Antibody swaps against a phage gp6-like head-tail connector protein

The target is the phage gp6-like head-tail connector protein from Hyphomicrobiales.

Target sequence: MIVSFETSALRALCASLDAAERELGADDARSLNTILSDIEALDTANEFLELAMDDARVLSSNAIEVAVGREHRAILVPVGVRYRIQPDGSPDWSTVRYLKLTALPPRR

Starting antibody Fv, numbered sequentially along each chain: VH: QVQLVQSGAEVKKPGASVKVSCKAFGYTFTDYEMHWVRQAPGQGLEWVGWIDPEDGFTNYAQKFQGRVTMTRDTSISTAYMELSRLRSDDTAVYYCARDDESHRKLDIWGQGTMVTVSS VL: DIQMTQSPSSVSASVGDRVTIACRASESIHLAINWYQQRPGKAPQLLIYALKKLQSGVPSRFSGSGSGTDFTLTINSLQPEDFATYYCQQAHRFGSTFGGGTKLEIK

Backbone model:
Amino acid sequence: MIVSFETSALRALCASLDAAERELGADDARSLNTILSDIEALDTANEFLELAMDDARVLSSNAIEVAVGREHRAILVPVGVRYRIQPDGSPDWSTVRYLKLTALPPRR
Amino acid sequence: QVQLVQSGAEVKKPGASVKVSCKAFGYTFTDYEMHWVRQAPGQGLEWVGWIDPEDGFTNYAQKFQGRVTMTRDTSISTAYMELSRLRSDDTAVYYCARDDESHRKLDIWGQGTMVTVSS
Amino acid sequence: DIQMTQSPSSVSASVGDRVTIACRASESIHLAINWYQQRPGKAPQLLIYALKKLQSGVPSRFSGSGSGTDFTLTINSLQPEDFATYYCQQAHRFGSTFGGGTKLEIK
Repeated sequence: MIVSFETSALRALCASLDAAERELGADDARSLNTILSDIEALDTANEFLELAMDDARVLSSNAIEVAVGREHRAILVPVGVRYRIQPDGSPDWSTVRYLKLTALPPRR
Repeated sequence: QVQLVQSGAEVKKPGASVKVSCKAFGYTFTDYEMHWVRQAPGQGLEWVGWIDPEDGFTNYAQKFQGRVTMTRDTSISTAYMELSRLRSDDTAVYYCARDDESHRKLDIWGQGTMVTVSS
Repeated sequence: DIQMTQSPSSVSASVGDRVTIACRASESIHLAINWYQQRPGKAPQLLIYALKKLQSGVPSRFSGSGSGTDFTLTINSLQPEDFATYYCQQAHRFGSTFGGGTKLEIK
């Protein structure tokens, strides 16, 4: 899949291990690297949700929340115009091929 | 037809620099990251780094940090790799390879550029 | 950096044999592992991406498997054109590394 970033600061943070380590710490930076790399290797958001299992969930806002190591989480939203909406208003995640990283907040 | 065409073989002395070019054909150059991978004679593949042609952002392998510079010219769909302070163990074939936009895979490779560093 | 250790460094086999090539990562990786074939004097060619996905045009006798730190390329019913060197790659966003290669030779 293709991952885009809400801000230039997020893109810069997600561009190298050094940048991610400075912001998130070493363990969470490695977790972020793995998460982004898995998303990019897969075809659809549904495949990512199946891979991540208990580490990811769909929020009521129709965003994907995924644990990033011990201290952080990543918030991803579907983007683009070619994914389908189900009758209940939720995305058909099997048709989502583009995700945007919007935030890396602390874990709750 | 999607292809990558690299510049010709280079012979350099230790301490010099080399700049290898990689011209893209048959696809939108700025939509795909470009990787550089080298292979010393009789040796395996070694990842050098990648460049995002859209904004010029780069990521280098630690071994090459401070000696490699990757650039591009989007007007001619061409990526460049420059390696400075050459040593004899930099003798290798240097490949450019396109990263598939959606899968983090090197699906199209250039033909390779032989760089020989000799005294 | 994640180190990729490939084994064996070479293997001799006959046409029709089943061959397995192993790759071990120094850290756990999930899906971002690819496999390449390189024939003598040629650029590498992608075989397998995202652990087990077959690249378009690659014969179904090639398959990838594994989890955690241990990954395998399998070639079922070896063909004459399969005599080449094979490389694994960990393909993480922040940096990539290749295994040392496995040379597959005719017996």

All structures and binding changes here are computed predictions for each mutant, not measurements.

1. Light Phe94 lies against target Cys14, Ala15, Ser16, Leu17, Ala20, Leu32 and Asn33, and its backbone hydrogen-bonds to Asn33. What follows from swapping light phenylalanine 94 to aspartate? Prediction: The swap is expected to reduce affinity sharply, and the starting design remains the running best. No reliable complex emerges, probably because a small, charged side chain cannot replace a ring in this largely nonpolar patch.

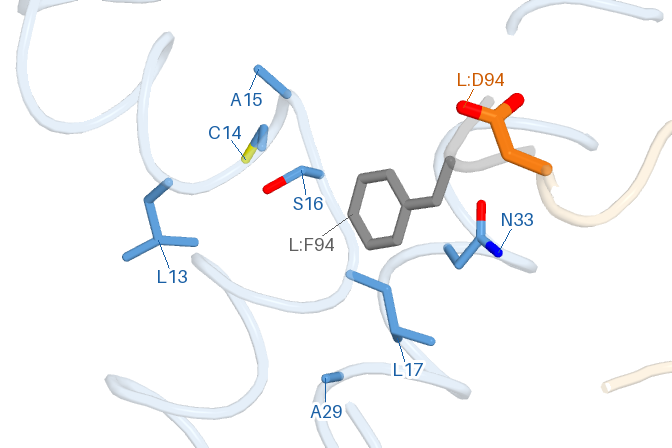
Light phenylalanine 94 (gray) to aspartate (orange), overlaid on the earlier pose, with target residues (blue) including Cys14, Leu17 and Asn33. Here and below, any dashes link polar atoms that lie close in one sampled model; the text counts only contacts that most of the models share.

2. Heavy Asp55 forms a salt bridge with target Arg11, and heavy Ser102 shares a backbone hydrogen bond with target Met1. Light Arg93 pairs with target Glu40, touches Phe5 and Leu36, and hydrogen-bonds to Cys14, Asn33 and Ser37. How does a mutant combining heavy aspartate 55 to isoleucine, heavy serine 102 to asparagine and light arginine 93 to glutamate fare? Prediction: A large loss of affinity is expected, and the antibody cannot be placed with confidence. Reversing the charge beside target Glu40 is a plausible cause, though no swap is isolated.

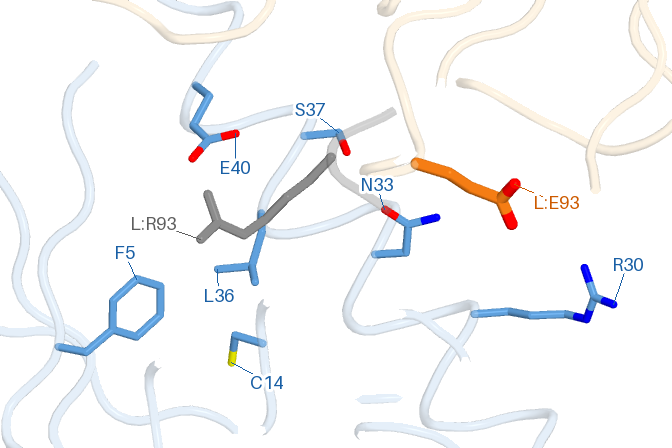
Light arginine 93 to glutamate, overlaid on the earlier pose near target Phe5, Cys14 and Glu40.

3. Heavy Arg104 rests against target Glu40 in a salt bridge. What does swapping heavy arginine 104 to lysine do? Prediction: Affinity is expected to stay about level, so arginine is retained. Lysine touches Glu40 without the salt bridge, suggesting that this particular pairing adds little.

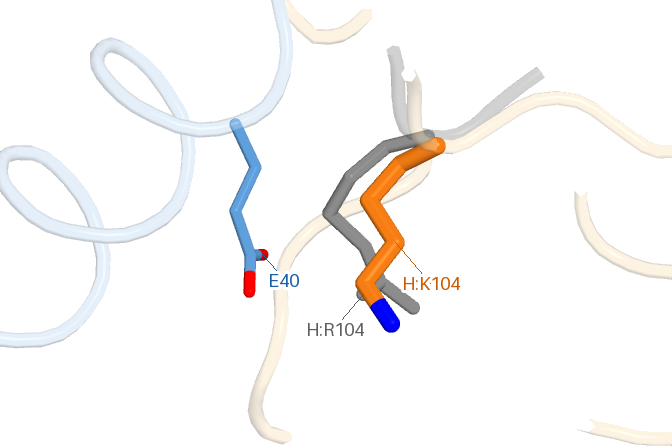
Heavy arginine 104 to lysine beside target Glu40.

4. Light Ala32 only grazes target Ser37. What comes of swapping light alanine 32 to leucine? Prediction: This is expected to enhance affinity, and the mutant becomes the running best. Leucine sits against target Ser37 and Ala41, probably filling space that alanine leaves along the helix. Target Ala41 also gains a contact with light Leu31 and a hydrogen bond from light Lys53 to its backbone.

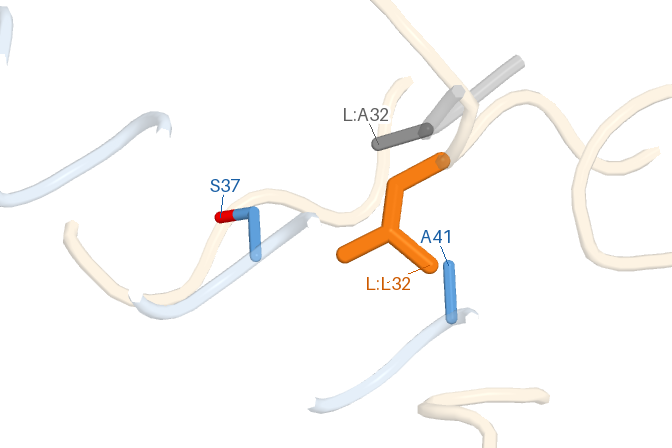
Light alanine 32 to leucine, with target Ser37 and Ala41.

5. Light Arg93 has its salt bridge to target Glu40, along with contacts to Phe5, Cys14, Asn33, Leu36 and Ser37. What if the only swap is light arginine 93 to methionine? Prediction: Methionine is expected to reduce affinity and is not kept. It touches target Phe5, Cys14 and Ala15 but loses the salt bridge and hydrogen bonds, while light His92 and Phe94 also shed contacts. Nonpolar bulk apparently cannot stand in for arginine's polar interactions.

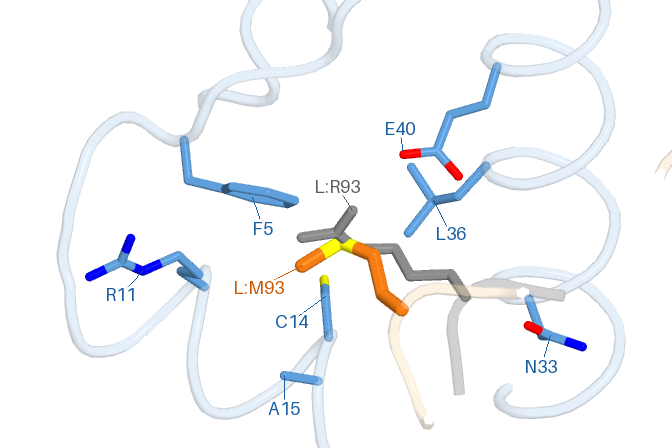
Light arginine 93 to methionine among target Phe5, Cys14, Ala15 and Glu40.

6. Heavy His103 hydrogen-bonds to target Asp43. How does binding respond to swapping heavy histidine 103 to phenylalanine? Prediction: Affinity is expected to fall steeply. The new ring meets target Ala41 but has no polar group for Asp43, and light Lys53, His92 and Arg93 each lose an interaction. Histidine's hydrogen bonding seems to matter more than simply having a ring here.

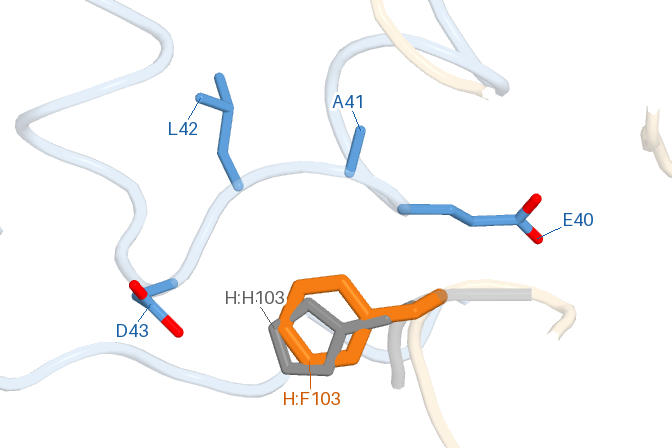
Heavy histidine 103 to phenylalanine near target Ala41 and Asp43.

7. Light His92 leans on target Asn33 and Ser37. What is the effect of swapping light histidine 92 to serine? Prediction: Enhanced affinity is expected, making this the running best. Serine hydrogen-bonds to target Asn33, although light Phe94 loses its backbone bond to that residue and light Arg93 leaves target Leu36. A small polar side chain may fit this face of the helix more comfortably than a ring.

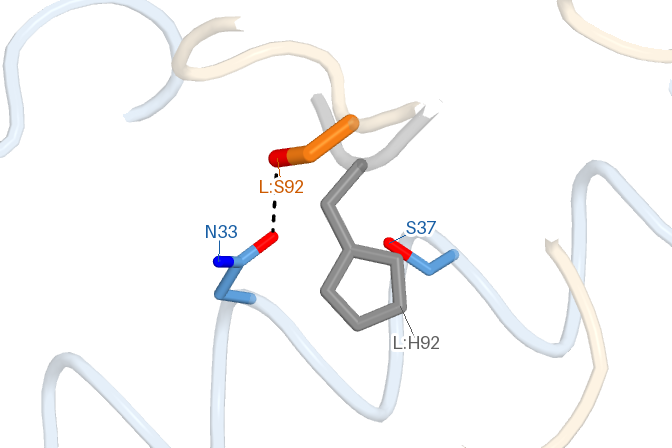
Light histidine 92 to serine, with target Asn33 and Ser37.

8. Light His30 touches target Thr34 and hydrogen-bonds to Asp38. What happens on swapping light histidine 30 to serine? Prediction: Little change in affinity is expected, and the running best stands. Serine contacts target Thr34 and Ser37. Light Leu31 trades its contact with target Ala41 for a backbone hydrogen bond to Asp38, and light Leu32 reaches target Glu40, so gains and losses may cancel.

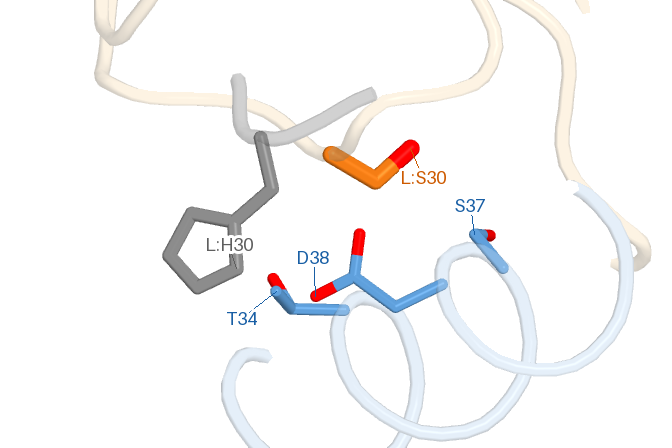
Light histidine 30 to serine beside target Thr34, Ser37 and Asp38.

9. Light Leu31 sits against target Ala41 and Leu42. Where does swapping light leucine 31 to isoleucine lead? Prediction: It is expected to reduce affinity, so leucine stays. Isoleucine keeps both contacts and adds target Asp38 and Leu51, but light Lys53 loses its hydrogen bond to target Ala41, and heavy Asp52 fits less closely against target Arg11. Branching nearer the backbone may nudge the interface out of alignment.

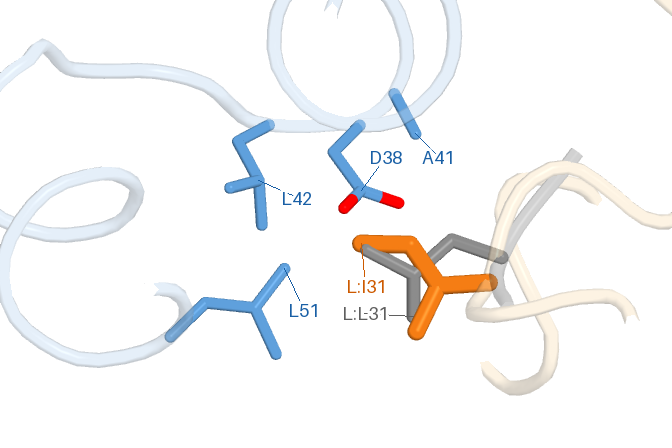
Light leucine 31 to isoleucine among target Asp38, Ala41, Leu42 and Leu51.

10. Heavy Asp52 lies against target Arg11 and forms a salt bridge with it. What results from swapping heavy aspartate 52 to phenylalanine? Prediction: Reduced affinity is expected, and the mutant is set aside. The ring still touches Arg11, and heavy Ser102 gains contact with target Met1, but these apparently do not make up for the missing charge pair.

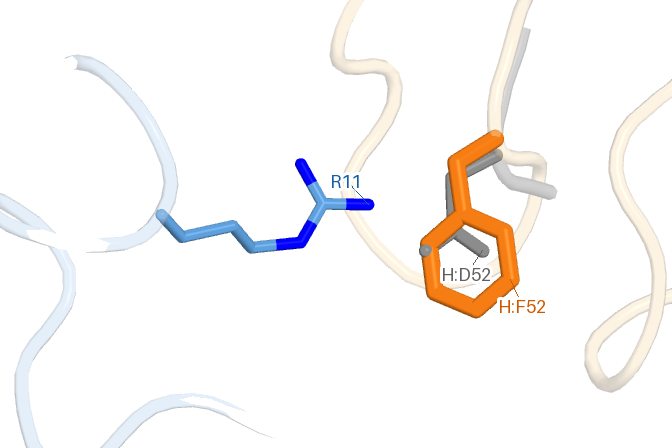
Heavy aspartate 52 to phenylalanine next to target Arg11.

11. Heavy Asn59 hydrogen-bonds to the backbone of target Ala15. How does swapping heavy asparagine 59 to tyrosine turn out? Prediction: Tyrosine is expected to reduce affinity greatly. It rests on target Ala15 and Ser16 without the hydrogen bond. The likely costs are an unpartnered backbone group and perhaps the bulk of the ring.

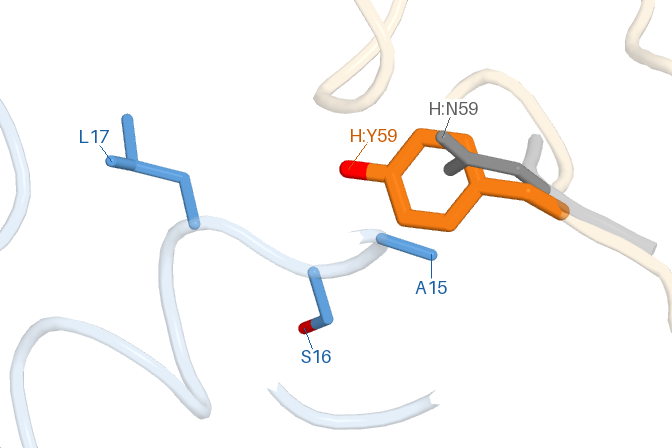
Heavy asparagine 59 to tyrosine near target Ala15, Ser16 and Leu17.

12. Heavy Glu101 makes only glancing contact with target Met1 and Ile2. What does swapping heavy glutamate 101 to leucine bring? Prediction: Expected affinity is essentially unchanged, as is the running best. Leucine merely brushes target Met1 and Glu40, so neither side chain seems to contribute much in this setting.

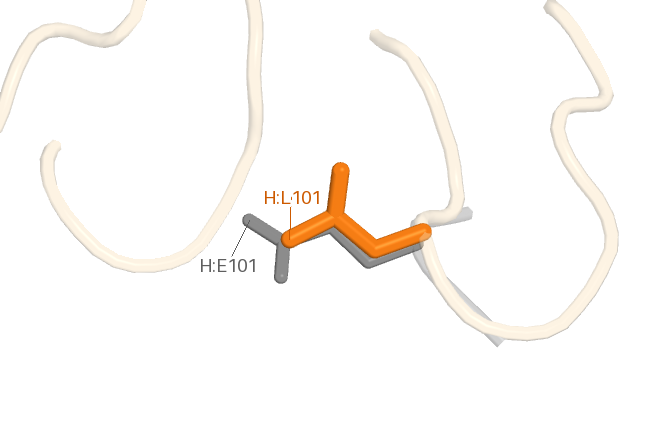
Heavy glutamate 101 to leucine, with no target residue near enough to draw.

13. Heavy Asn59 still holds its hydrogen bond to the backbone of target Ala15. What about swapping heavy asparagine 59 to glutamine? Prediction: The swap is expected to leave affinity much the same and is not adopted. Glutamine keeps the bond and lies against Ala15, while heavy Trp50 loses contact with that residue. Set beside the tyrosine mutant, this suggests that the amide matters more than its exact reach.

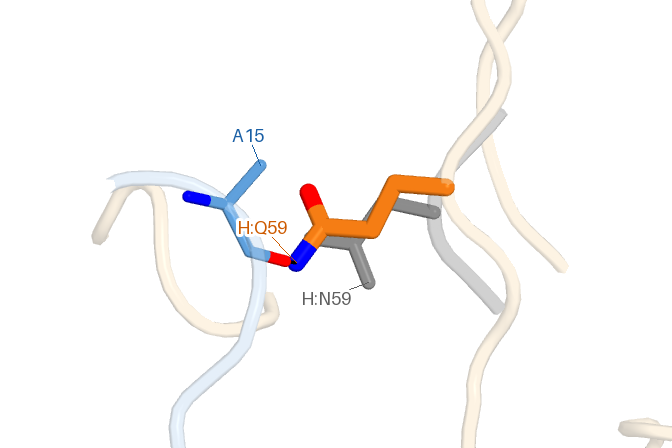
Heavy asparagine 59 to glutamine beside target Ala15.

14. Heavy Asp52 remains salt-bridged to target Arg11. What follows from swapping heavy aspartate 52 to arginine? Prediction: A steep drop in affinity is expected. Two positive charges now sit close together, and heavy Phe57 loses contact with target Arg11, although heavy Glu54 picks up a salt bridge to it. Repulsion would explain why this mutant fares worse than the neutral phenylalanine.

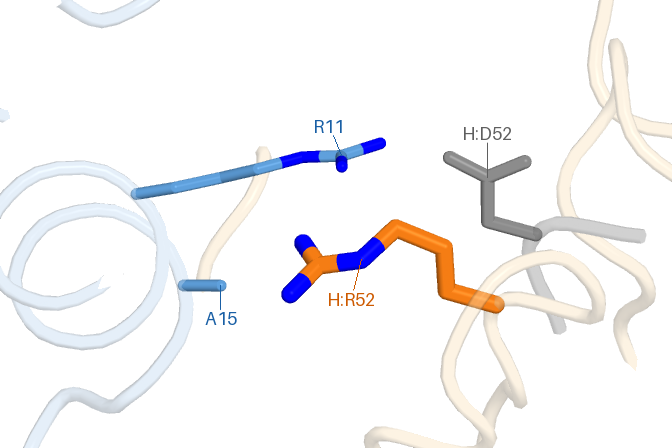
Heavy aspartate 52 to arginine, with target Arg11 and Ala15.

15. Heavy Asp52 pairs with target Arg11, heavy Phe57 covers target Arg11, Ala12 and Ala15, and light Leu31 touches target Ala41 and Leu42. How do heavy aspartate 52 to methionine, heavy phenylalanine 57 to arginine and light leucine 31 to tyrosine act together? Prediction: They are expected to reduce affinity substantially. The antibody shifts, with light Tyr31 reaching target Asp38, Phe48, Leu51, Ala52 and Asp55. Neither new heavy residue holds a lasting contact, and heavy Trp50, Asp55 and Asn59 lose theirs. Releasing the patch around target Arg11 and Ala15 probably outweighs the light chain's gains, but no single swap can be blamed.

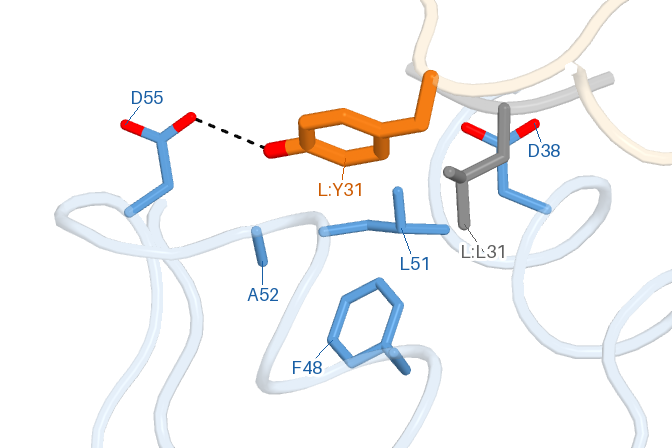
Light leucine 31 to tyrosine, with the old antibody overlaid on the new pose near target Asp38, Phe48, Leu51 and Asp55.

16. Heavy Ser102 shares a backbone hydrogen bond with target Met1 and touches Ile2. Light Lys53 bonds to target Ala41 and Asp43, while light Arg93 meets target Phe5 and Glu40. What comes of combining heavy serine 102 to proline, light lysine 53 to methionine and light arginine 93 to glycine? Prediction: Much weaker binding is expected, with no dependable bound arrangement. Removing the positive partners of target Glu40 and Asp43 could be responsible, as could proline's constraint on the backbone; the effects cannot be separated.

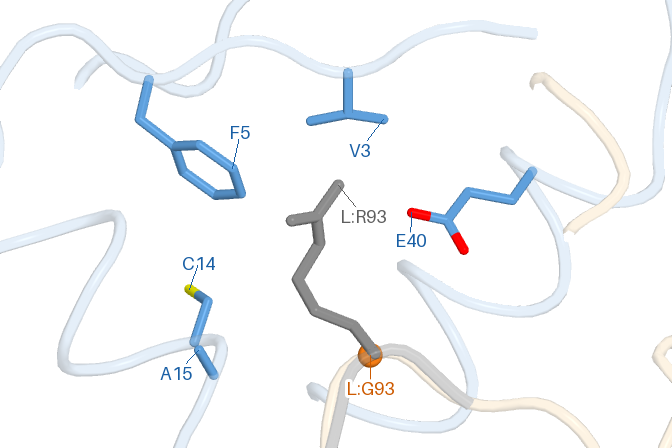
Light arginine 93 to glycine near target Phe5, Cys14 and Glu40.

17. Heavy Glu101 skims target Met1 and Ile2, light His30 contacts target Thr34 and Asp38, and light Leu51 has no consistent target contact. What is the joint effect of heavy glutamate 101 to leucine, light histidine 30 to serine and light leucine 51 to alanine? Prediction: The combination is expected to enhance affinity and becomes the running best. Heavy Leu101 meets target Ile2, light Ser30 lies along target Thr34, Ser37 and Asp38, and light Leu32 reaches target Glu40. Light Leu31 gains a backbone bond to target Asp38 but leaves Ala41 and Leu42. The first two swaps change little singly, and light Ala51, never tried alone, makes no lasting target contact, so the contacts do not clearly explain the gain.

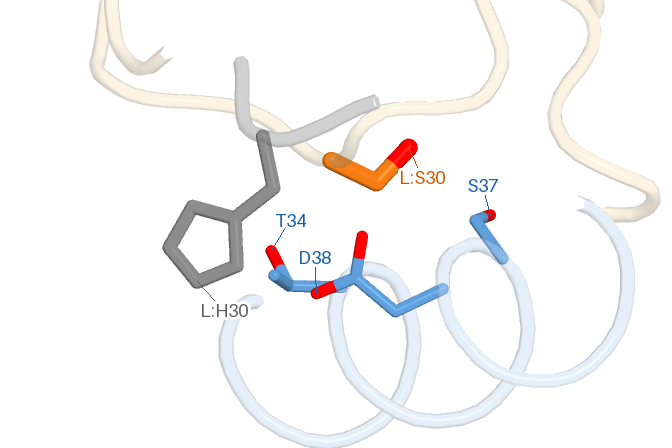
Light histidine 30 to serine, shown with target Thr34, Ser37 and Asp38.

Mutant 17 is the overall best, with a predicted affinity far above that of the start. It carries heavy glutamate 101 to leucine and, in the light chain, histidine 30 to serine, alanine 32 to leucine, leucine 51 to alanine and histidine 92 to serine.

Final sequence: VH: QVQLVQSGAEVKKPGASVKVSCKAFGYTFTDYEMHWVRQAPGQGLEWVGWIDPEDGFTNYAQKFQGRVTMTRDTSISTAYMELSRLRSDDTAVYYCARDDLSHRKLDIWGQGTMVTVSS VL: DIQMTQSPSSVSASVGDRVTIACRASESISLLINWYQQRPGKAPQLLIYAAKKLQSGVPSRFSGSGSGTDFTLTINSLQPEDFATYYCQQASRFGSTFGGGTKLEIK

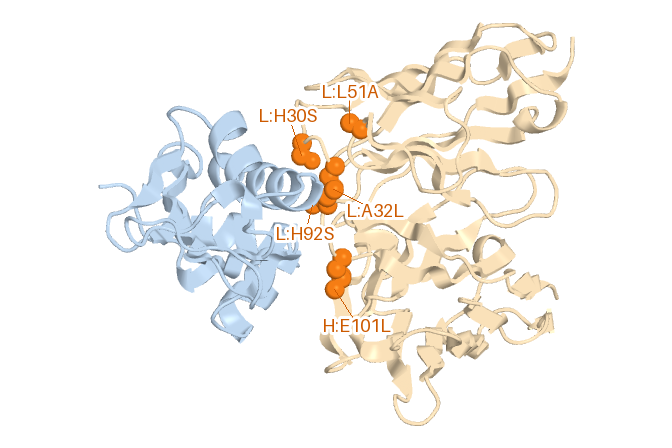
The final complex, with the target pale blue, the antibody pale orange and the side chains that differ from the start as orange spheres.

On the light chain, the predictions favor a large nonpolar residue, Phe94, on the patch around target Cys14, Leu17 and Leu32, and a positive one, Arg93, facing target Glu40. Along the target helix from Asn33 to Ala41, they favor a small hydrogen-bonding serine at light 92, a space-filling leucine at light 32, and leucine over isoleucine at light 31. Light Ser30, light Ala51 and heavy Leu101 are supported only as a set.

On the heavy chain, they favor an acid at 52 for target Arg11, an amide at 59 for the backbone of target Ala15, and a hydrogen-bonding histidine at 103 for target Asp43, while heavy 104 accepts arginine or lysine. They argue against aspartate at light 94, a positive charge at heavy 52, and trading the polar groups at heavy 52, 59 and 103 or light 93 for largely nonpolar bulk, even when the new side chain still touches the target.